# Side-chain substitutions in a minibinder for ribosomal protein bL21

The target is the bacterial large ribosomal subunit protein bL21.

Target sequence: MPKTDTKEKPFAVIPTGGKQYIVHEGDELDIEKIDAEEGGEVEFEAVLMTGKSGDVSIGDPEVDSVAVTGEVLEHGKGEKVEVVKFKRKNNYHRVRGHRQPYTTVKITSIS

Starting minibinder: SKYERLYRYYKRELRRLEREARRLYREIEKEGGPEKYGAGSKKMDQFVDLMEQIRVVKKIIRILEEFMAQQ

Folding the sequences together gives this model.
Amino acid sequence: MPKTDTKEKPFAVIPTGGKQYIVHEGDELDIEKIDAEEGGEVEFEAVLMTGKSGDVSIGDPEVDSVAVTGEVLEHGKGEKVEVVKFKRKNNYHRVRGHRQPYTTVKITSIS
Amino acid sequence: SKYERLYRYYKRELRRLEREARRLYREIEKEGGPEKYGAGSKKMDQFVDLMEQIRVVKKIIRILEEFMAQQ
């Protein structure tokens, strides 16, 4: 699929858990944990901005004509943390994961 | 216009996030910098999260700027 088609793909900006997310239909993303069951449906009550076919709709403060829904895929916590051993010459590498709770959702509809 | 109001909101949010990022970075530097802070540091994790949110908000601002320039 050519990436140029993504300009025509609908998007929405949603605020949840004190963070902002730019989403498209079919996206799977990790958001701040929400209180919903795995396999359950979630509707994001606030949509601040949406775009479709080169036209952008802006809320004042919310876009009333658009709903964003998703499916809860899982709840989890961060990835592995790799501990780097100290070396005398100050060469060390660090790989970090998130330890904060999160919810993975799949965006099923931006309407 | 509502575009200008939302743009100002995100510009303000970006400034807030950048201030917090600078504050957190200064704390990390005071404790010996990222290379001496230790693996799995909570402050470093928080800083990385904050920088990611700054990147998202900057994208939103850029979308708004491009749309307003086409008007």

Every structure and binding effect described here is a computed prediction, not a measurement.

1. S41L and R55E, both in the binder's second helix, together give a predicted gain. Neither Ser41 nor Arg55 has a lasting contact with the target. Leu41 just reaches the target's Arg96, Glu55 stays out of contact, and the binder settles into a different position. So little new contact does not explain the gain, which cannot be assigned to either substitution. Both are carried forward.

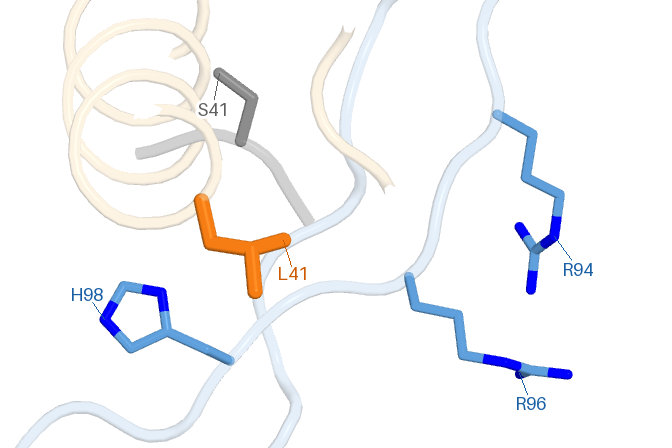
S41L near the target's Arg94, Arg96 and His98, with the old side chain in gray, the new one in orange and target residues in blue. These views use one predicted model apiece and draw its polar contacts as dashes; some don't hold up in repeat predictions, and the text doesn't count them.

2. The combination of L41I and I63L is predicted to be tolerated, with no clear change. Binder position 41 trades a glancing contact with the target's Arg96 for one with Val95. Farther along the second helix, Ile63 rests against the target's Phe11, whereas Leu63 only brushes Phe11 and Met49. The binder's Lys2 also reaches the target's Asp60. These exchanges of hydrophobic isomers appear to redistribute contacts without net benefit, and neither is kept.

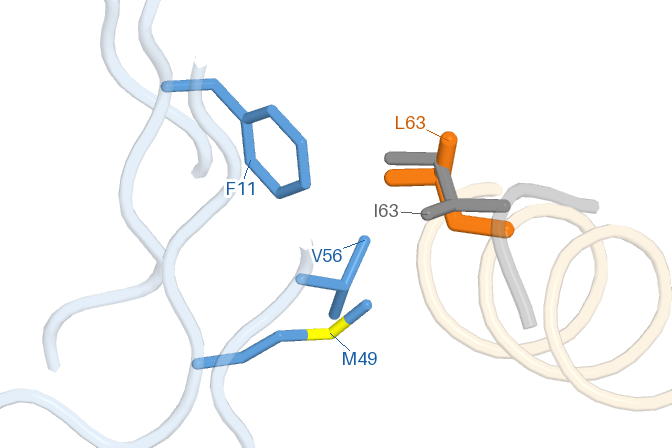
I63L beside the target's Phe11, Met49 and Val56.

3. L64I is computed to be neutral. Near the end of the binder's second helix, leucine and isoleucine both lie against the target's Met49. The flexible, nonpolar methionine can probably accommodate either branching pattern when side-chain volume is preserved. Leu64 stays.

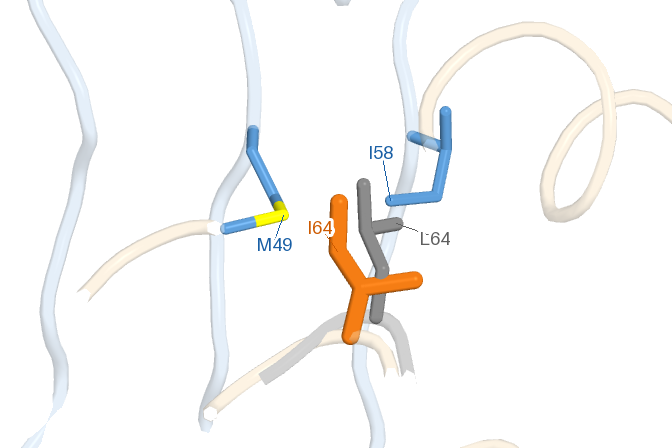
L64I with the target's Met49 and Ile58.

4. With Y25L and I60V, the variant matches the best design so far in silico. In the first helix, Tyr25 contacts the target's Lys85 and Phe86, of which Leu25 retains only Phe86. In the second, Val60 keeps the contacts of Ile60 with the target's Val13 and Ile22 and adds Met49. The binder's Glu52 also gains a salt bridge to the target's Arg96. Small gains and losses may cancel, and the pair is not adopted.

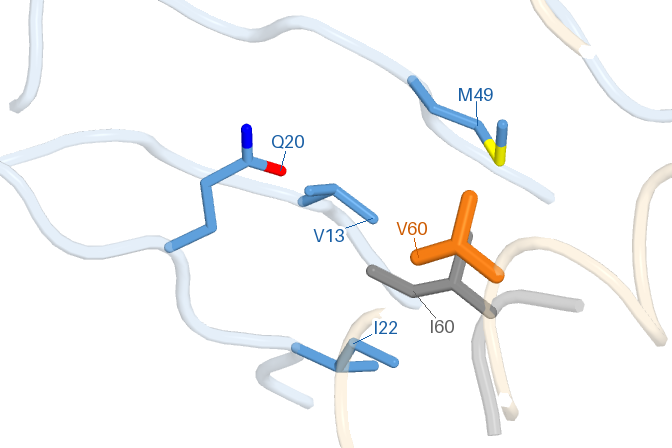
I60V among the target's Val13, Gln20, Ile22 and Met49.

5. K2R with Y10W produces a predicted loss. Both lie in the first helix. Lys2 rests on the target's Ile58 and hydrogen-bonds to its backbone, while Arg2 merely grazes that residue. Tyr10 lies against the target's Gln20 and hydrogen-bonds to it, but the larger tryptophan, which has no hydroxyl, meets Leu48 instead. The binder also moves. Either lost hydrogen bond could contribute to the result, and both substitutions are discarded.

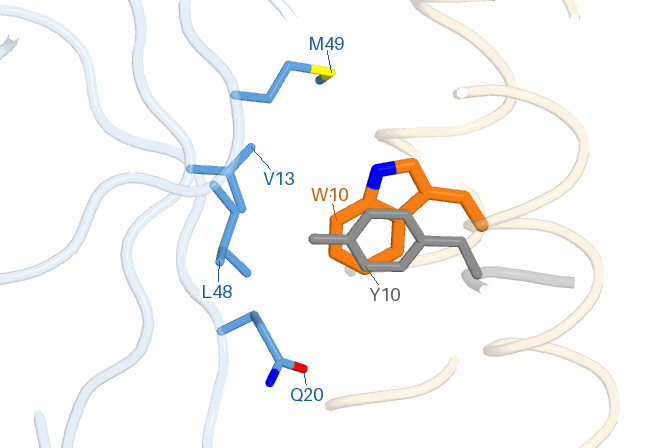
Y10W near the target's Val13, Gln20, Leu48 and Met49.

6. D45Y and F47H, early in the second helix, are computed to be favorable as a pair. Asp45 touches and hydrogen-bonds to the target's His98, whereas Tyr45 lies against Val81 and Arg99, where a broad ring can cover both a nonpolar side chain and the long stem of an arginine. Phe47 has no consistent partner, but His47 meets the target's Asn91 and Tyr92, polar neighbors that may suit an imidazole ring. The wider contact plausibly accounts for the gain, although the share of each substitution is unknown. Both enter the best design so far.

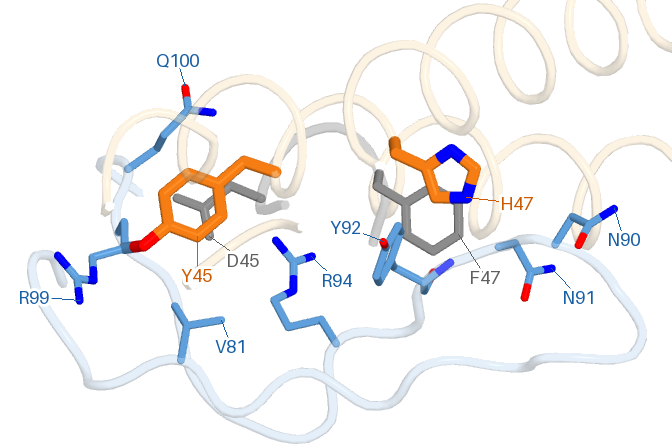
D45Y and F47H with target residues including Val81, Asn91, Tyr92 and Arg99.

7. Y25K is predicted to be damaging. The binder's Tyr25 now lies against the target's Lys85, Asn90, Asn91 and Tyr92, and lysine holds none of these contacts. The binder shifts, with Lys2 gaining a hydrogen bond to the backbone of the target's Ile58 and Val56 of the binder reaching the target's Gln20, but these do not compensate. A flexible cation probably cannot replace a broad uncharged surface, especially beside the target's own Lys85. Tyr25 is retained.

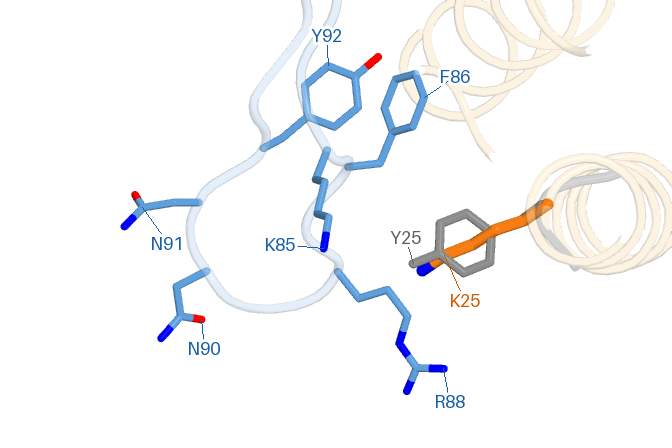
Y25K with target residues including Lys85, Asn90, Asn91 and Tyr92.

8. L64V underperforms the best design so far in silico. The binder's Leu64 sits firmly against the target's Met49, which valine scarcely reaches. Isoleucine, also branched at the beta carbon, is tolerated here in variant 3, so the likely fault is the shorter side chain rather than the branching. The substitution is dropped.

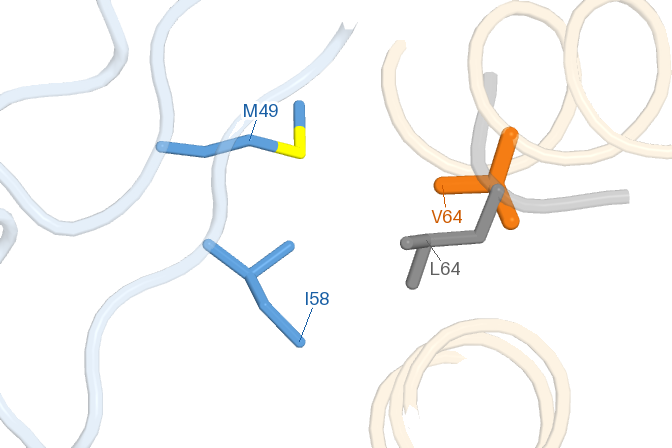
L64V with the target's Met49 and Ile58.

9. A large predicted loss follows from M44A and Q53V, both in the second helix. Met44 ordinarily contacts the target's Val83, while Gln53 lies along the target's Lys19 and hydrogen-bonds to the backbone of Gln20. The variant yields no reliable model of the complex, so its contacts cannot be described. Alanine lacks the reach of methionine and valine lacks the amide of glutamine, and either deficit could matter. Neither substitution is kept.

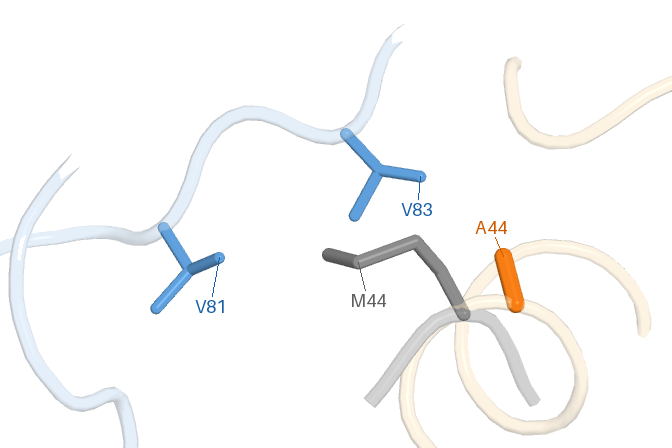
M44A near the target's Val81 and Val83.

10. D49E makes no clear predicted difference. In the middle of the second helix, Asp49 touches the target's Lys19 and forms salt bridges with Lys19 and Arg94, despite lying near the like-charged Glu32. Glutamate gives up the close packing but preserves both bridges and the unfavorable neighbor. Charge seems to matter more here than exact length. Asp49 remains.

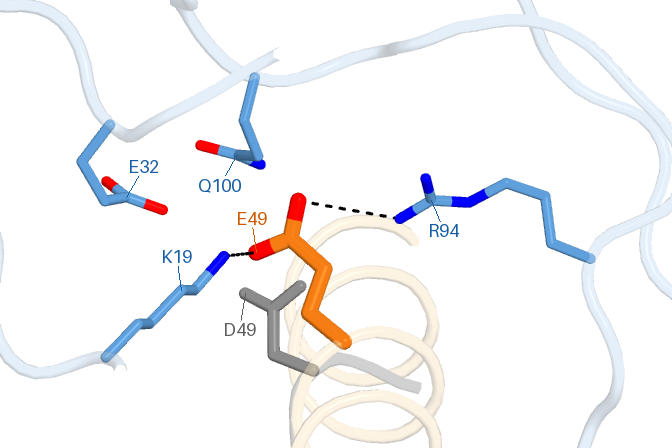
D49E among the target's Lys19, Glu32, Arg94 and Gln100.

11. K2I combined with I60L is computed to be strongly unfavorable. In the best design so far, Lys2 contacts the target's Ile58, and Ile60 fits against the target's Val13 and Ile22. The variant cannot be placed on the target with confidence. Since valine is accepted at position 60 in variant 4, that site may prefer a beta-branched shape, but replacing the long, charged Lys2 could equally be responsible. Both substitutions are rejected.

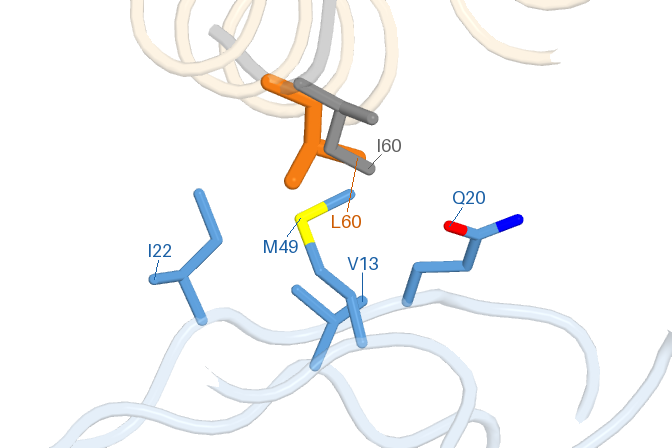
I60L among the target's Val13, Gln20, Ile22 and Met49.

12. V57T brings a large predicted gain. This second-helix substitution replaces a methyl group with a hydroxyl, yet neither residue makes a steady contact with the target. The one addition is elsewhere, between the binder's Tyr3 and the target's Val56. A subtle adjustment of the binder's helices is possible, but the contacts do not explain an effect this large. Thr57 is carried forward.

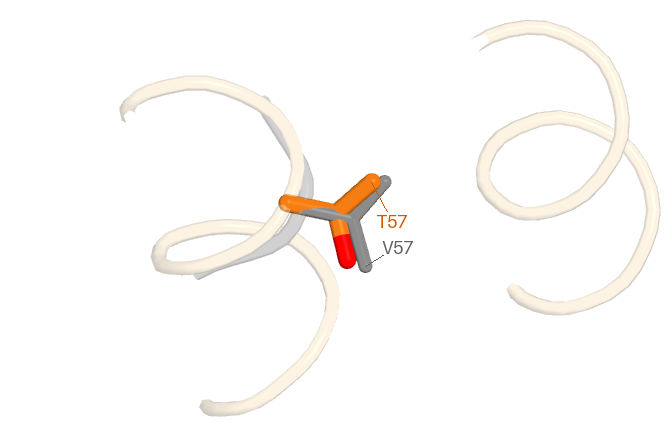
V57T, with no target residue close enough to be drawn.

13. Together, L64I and F67V underperform in silico. Ile64 maintains the contact with the target's Met49. At the end of the second helix, Phe67 spans the target's Asp55 and Val56, while valine reaches only Val56. The binder repositions and picks up contacts through Lys2, Tyr45 and Ile63, but its Tyr3 loses both packing and a backbone hydrogen bond at the target's Val56, and its Ile28 leaves the target's Tyr92. Because L64I alone is neutral in an earlier design, removal of the ring is the likelier cause. Neither is adopted.

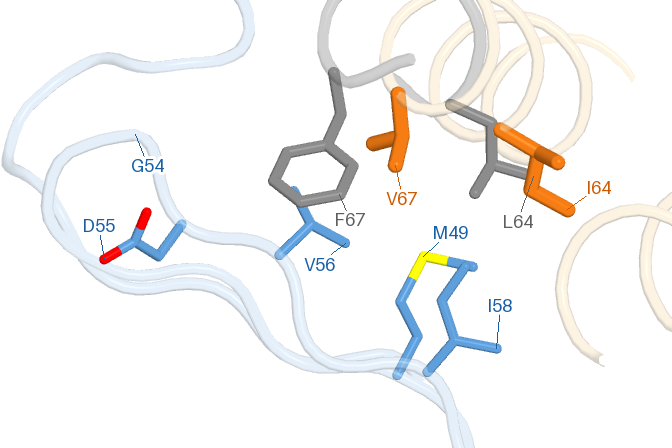
F67V and L64I with target residues including Met49, Asp55 and Val56.

14. Y10Q with Y25K is computed to be unfavorable. Gln10 preserves the hydrogen bond to the target's Gln20 but not the packing of the tyrosine ring. Lys25 again forfeits the target's Lys85, Asn90, Asn91 and Tyr92. As the binder moves, its Lys2 gains the target's Asp60, while its Tyr3, Ile28 and Ile60 lose the target's Val56, Tyr92 and Met49, respectively. Y25K is damaging by itself in variant 7, so this result says little about Y10Q. Both tyrosines stay.

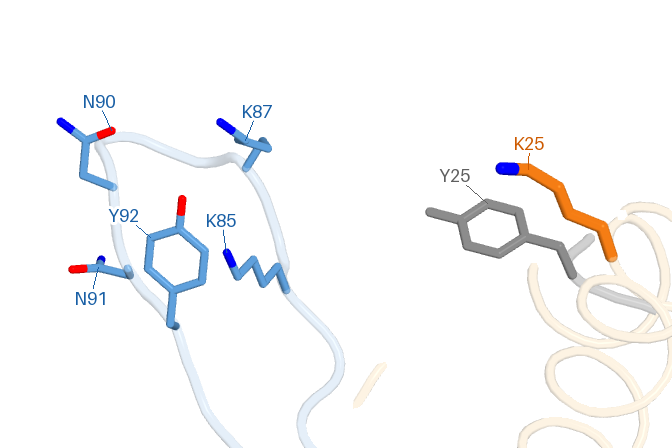
Y25K with target residues including Lys85, Asn90, Asn91 and Tyr92.

15. Q53L is predicted to be severely damaging, and no dependable bound arrangement emerges. The binder's Gln53 lies along the target's Lys19 and hydrogen-bonds to the backbone of Gln20. Leucine offers similar bulk but no side-chain donor or acceptor, so the amide probably anchors the helix to this target strand. The same deficit could account for variant 9, which has valine here. Gln53 is kept.

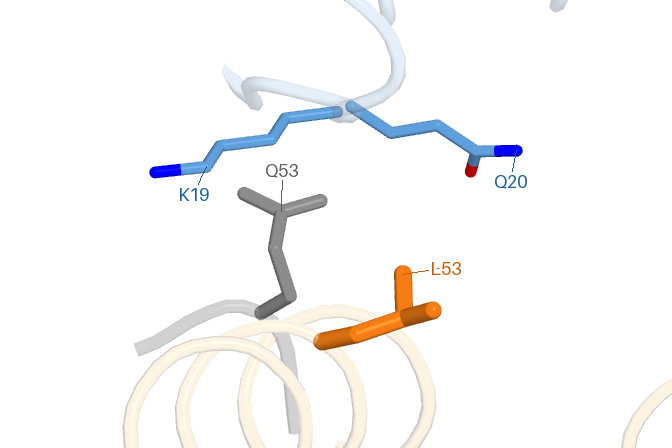
Q53L beside the target's Lys19 and Gln20.

16. The variant with V48M and L64I shows a large predicted loss. Ile64 still meets the target's Met49. In the second helix, compact Val48 sits against the target's Tyr92 and Arg94, whereas methionine contacts Val95. The binder is displaced: its Tyr25, Ile28 and Met44 gain the target's Phe86, while Tyr25 leaves the target's Asn90 and Tyr92, and Ile28 also leaves Tyr92. Given the earlier tolerance of L64I, the longer methionine is the more probable source of the disruption. The pair is discarded.

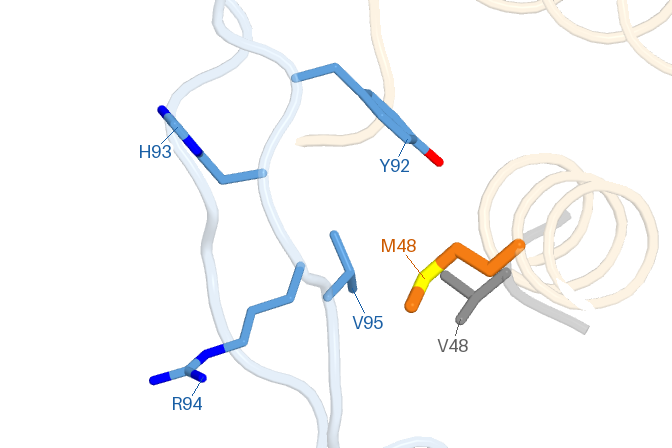
V48M near the target's Tyr92, His93, Arg94 and Val95.

17. Y10Q and D49G jointly give a predicted loss. Gln10 again keeps only the hydrogen bond to the target's Gln20. Asp49, which now forms salt bridges with the target's Lys19 and Arg99, gives way to a glycine that makes no lasting contact and generally weakens helices. The binder shifts, and although its Lys2 gains the target's Asp60, its Tyr3 and Tyr45 lose the target's Val56 and Val81, respectively. The missing bridges may outweigh any relief from the target's Glu32, but the lost ring at position 10 could also contribute. Neither substitution is retained.

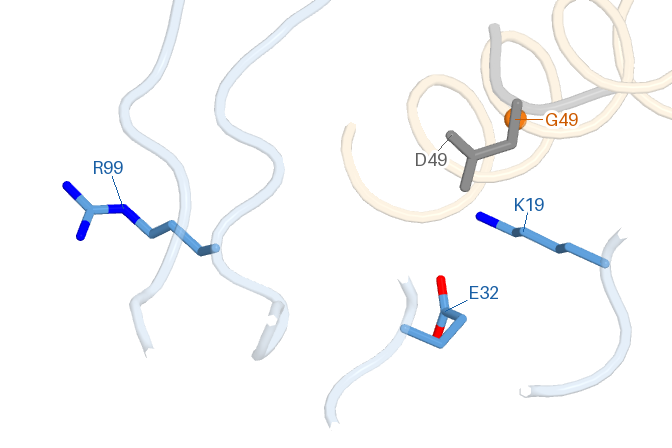
D49G among the target's Lys19, Glu32 and Arg99.

18. Y10T with F67Y falls far behind the best design so far in silico. Thr10 loses both the packing and the hydrogen bond with the target's Gln20, presumably because it is too short. Tyr67 keeps the target's Val56 but loses Asp55, and the binder's Ile60 parts from the target's Met49. Position 10 suffers the more obvious loss of contact, though the added hydroxyl at position 67 cannot be excluded as a cause. Both are left out.

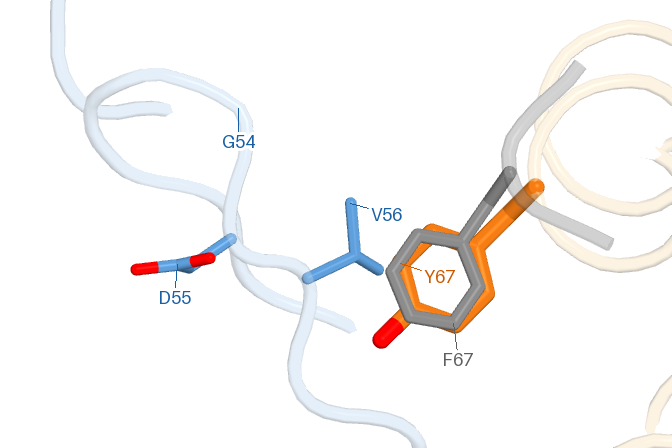
F67Y beside the target's Gly54, Asp55 and Val56.

The best design overall is variant 12, which carries S41L, D45Y, F47H, R55E and V57T. It is predicted to be far better than the starting binder, and its interface is modelled with confidence.

Final sequence: SKYERLYRYYKRELRRLEREARRLYREIEKEGGPEKYGAGLKKMYQHVDLMEQIEVTKKIIRILEEFMAQQ

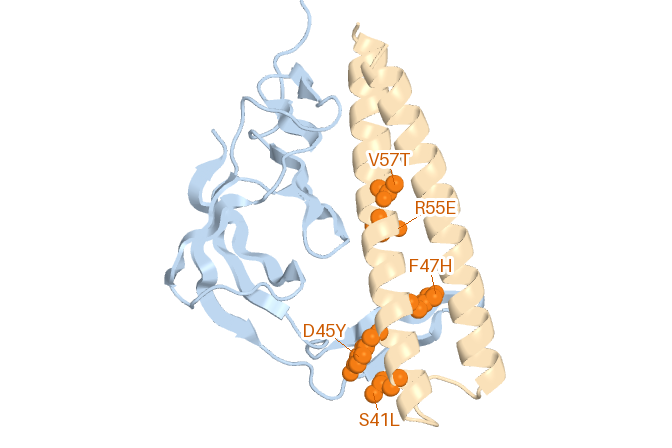
The final complex, with the target in pale blue, the binder in pale orange and the side chains that differ from the start as orange spheres.

The predictions favor a binder that holds a polar center between two packed regions. At the center, binder position 53 needs an amide able to reach the backbone of the target's Gln20. Position 49 suits either acid, facing the target's Lys19 and nearby arginines, while the binder's Glu52 pairs with the target's Arg94. Tyrosine at position 10 offers the target's Gln20 both a ring and a hydrogen bond, and every variant replacing it fares worse, though always with a second substitution.

On one side, the target's Phe11, Val13, Ile22, Met49 and Val56 are best met by hydrophobic binder residues: isoleucine or valine at 60, isoleucine or leucine at 63 and 64, and phenylalanine at 67. The binder's Lys2 and Tyr3 add hydrogen bonds to the adjoining target backbone. On the other side, the predictions favor the binder's Tyr25, Met44, His47 and compact Val48 around the target's Tyr92, with Tyr45 against the target's Val81 and Arg99. Threonine is strongly favored over valine at binder position 57, despite making no steady target contact.

The clearest things to avoid are a nonpolar residue at binder position 53, lysine at 25 and a side chain as short as valine at 64. Evidence from paired substitutions also argues, less firmly, against lengthening position 48, removing the acid at 49 or giving up the ring at 67.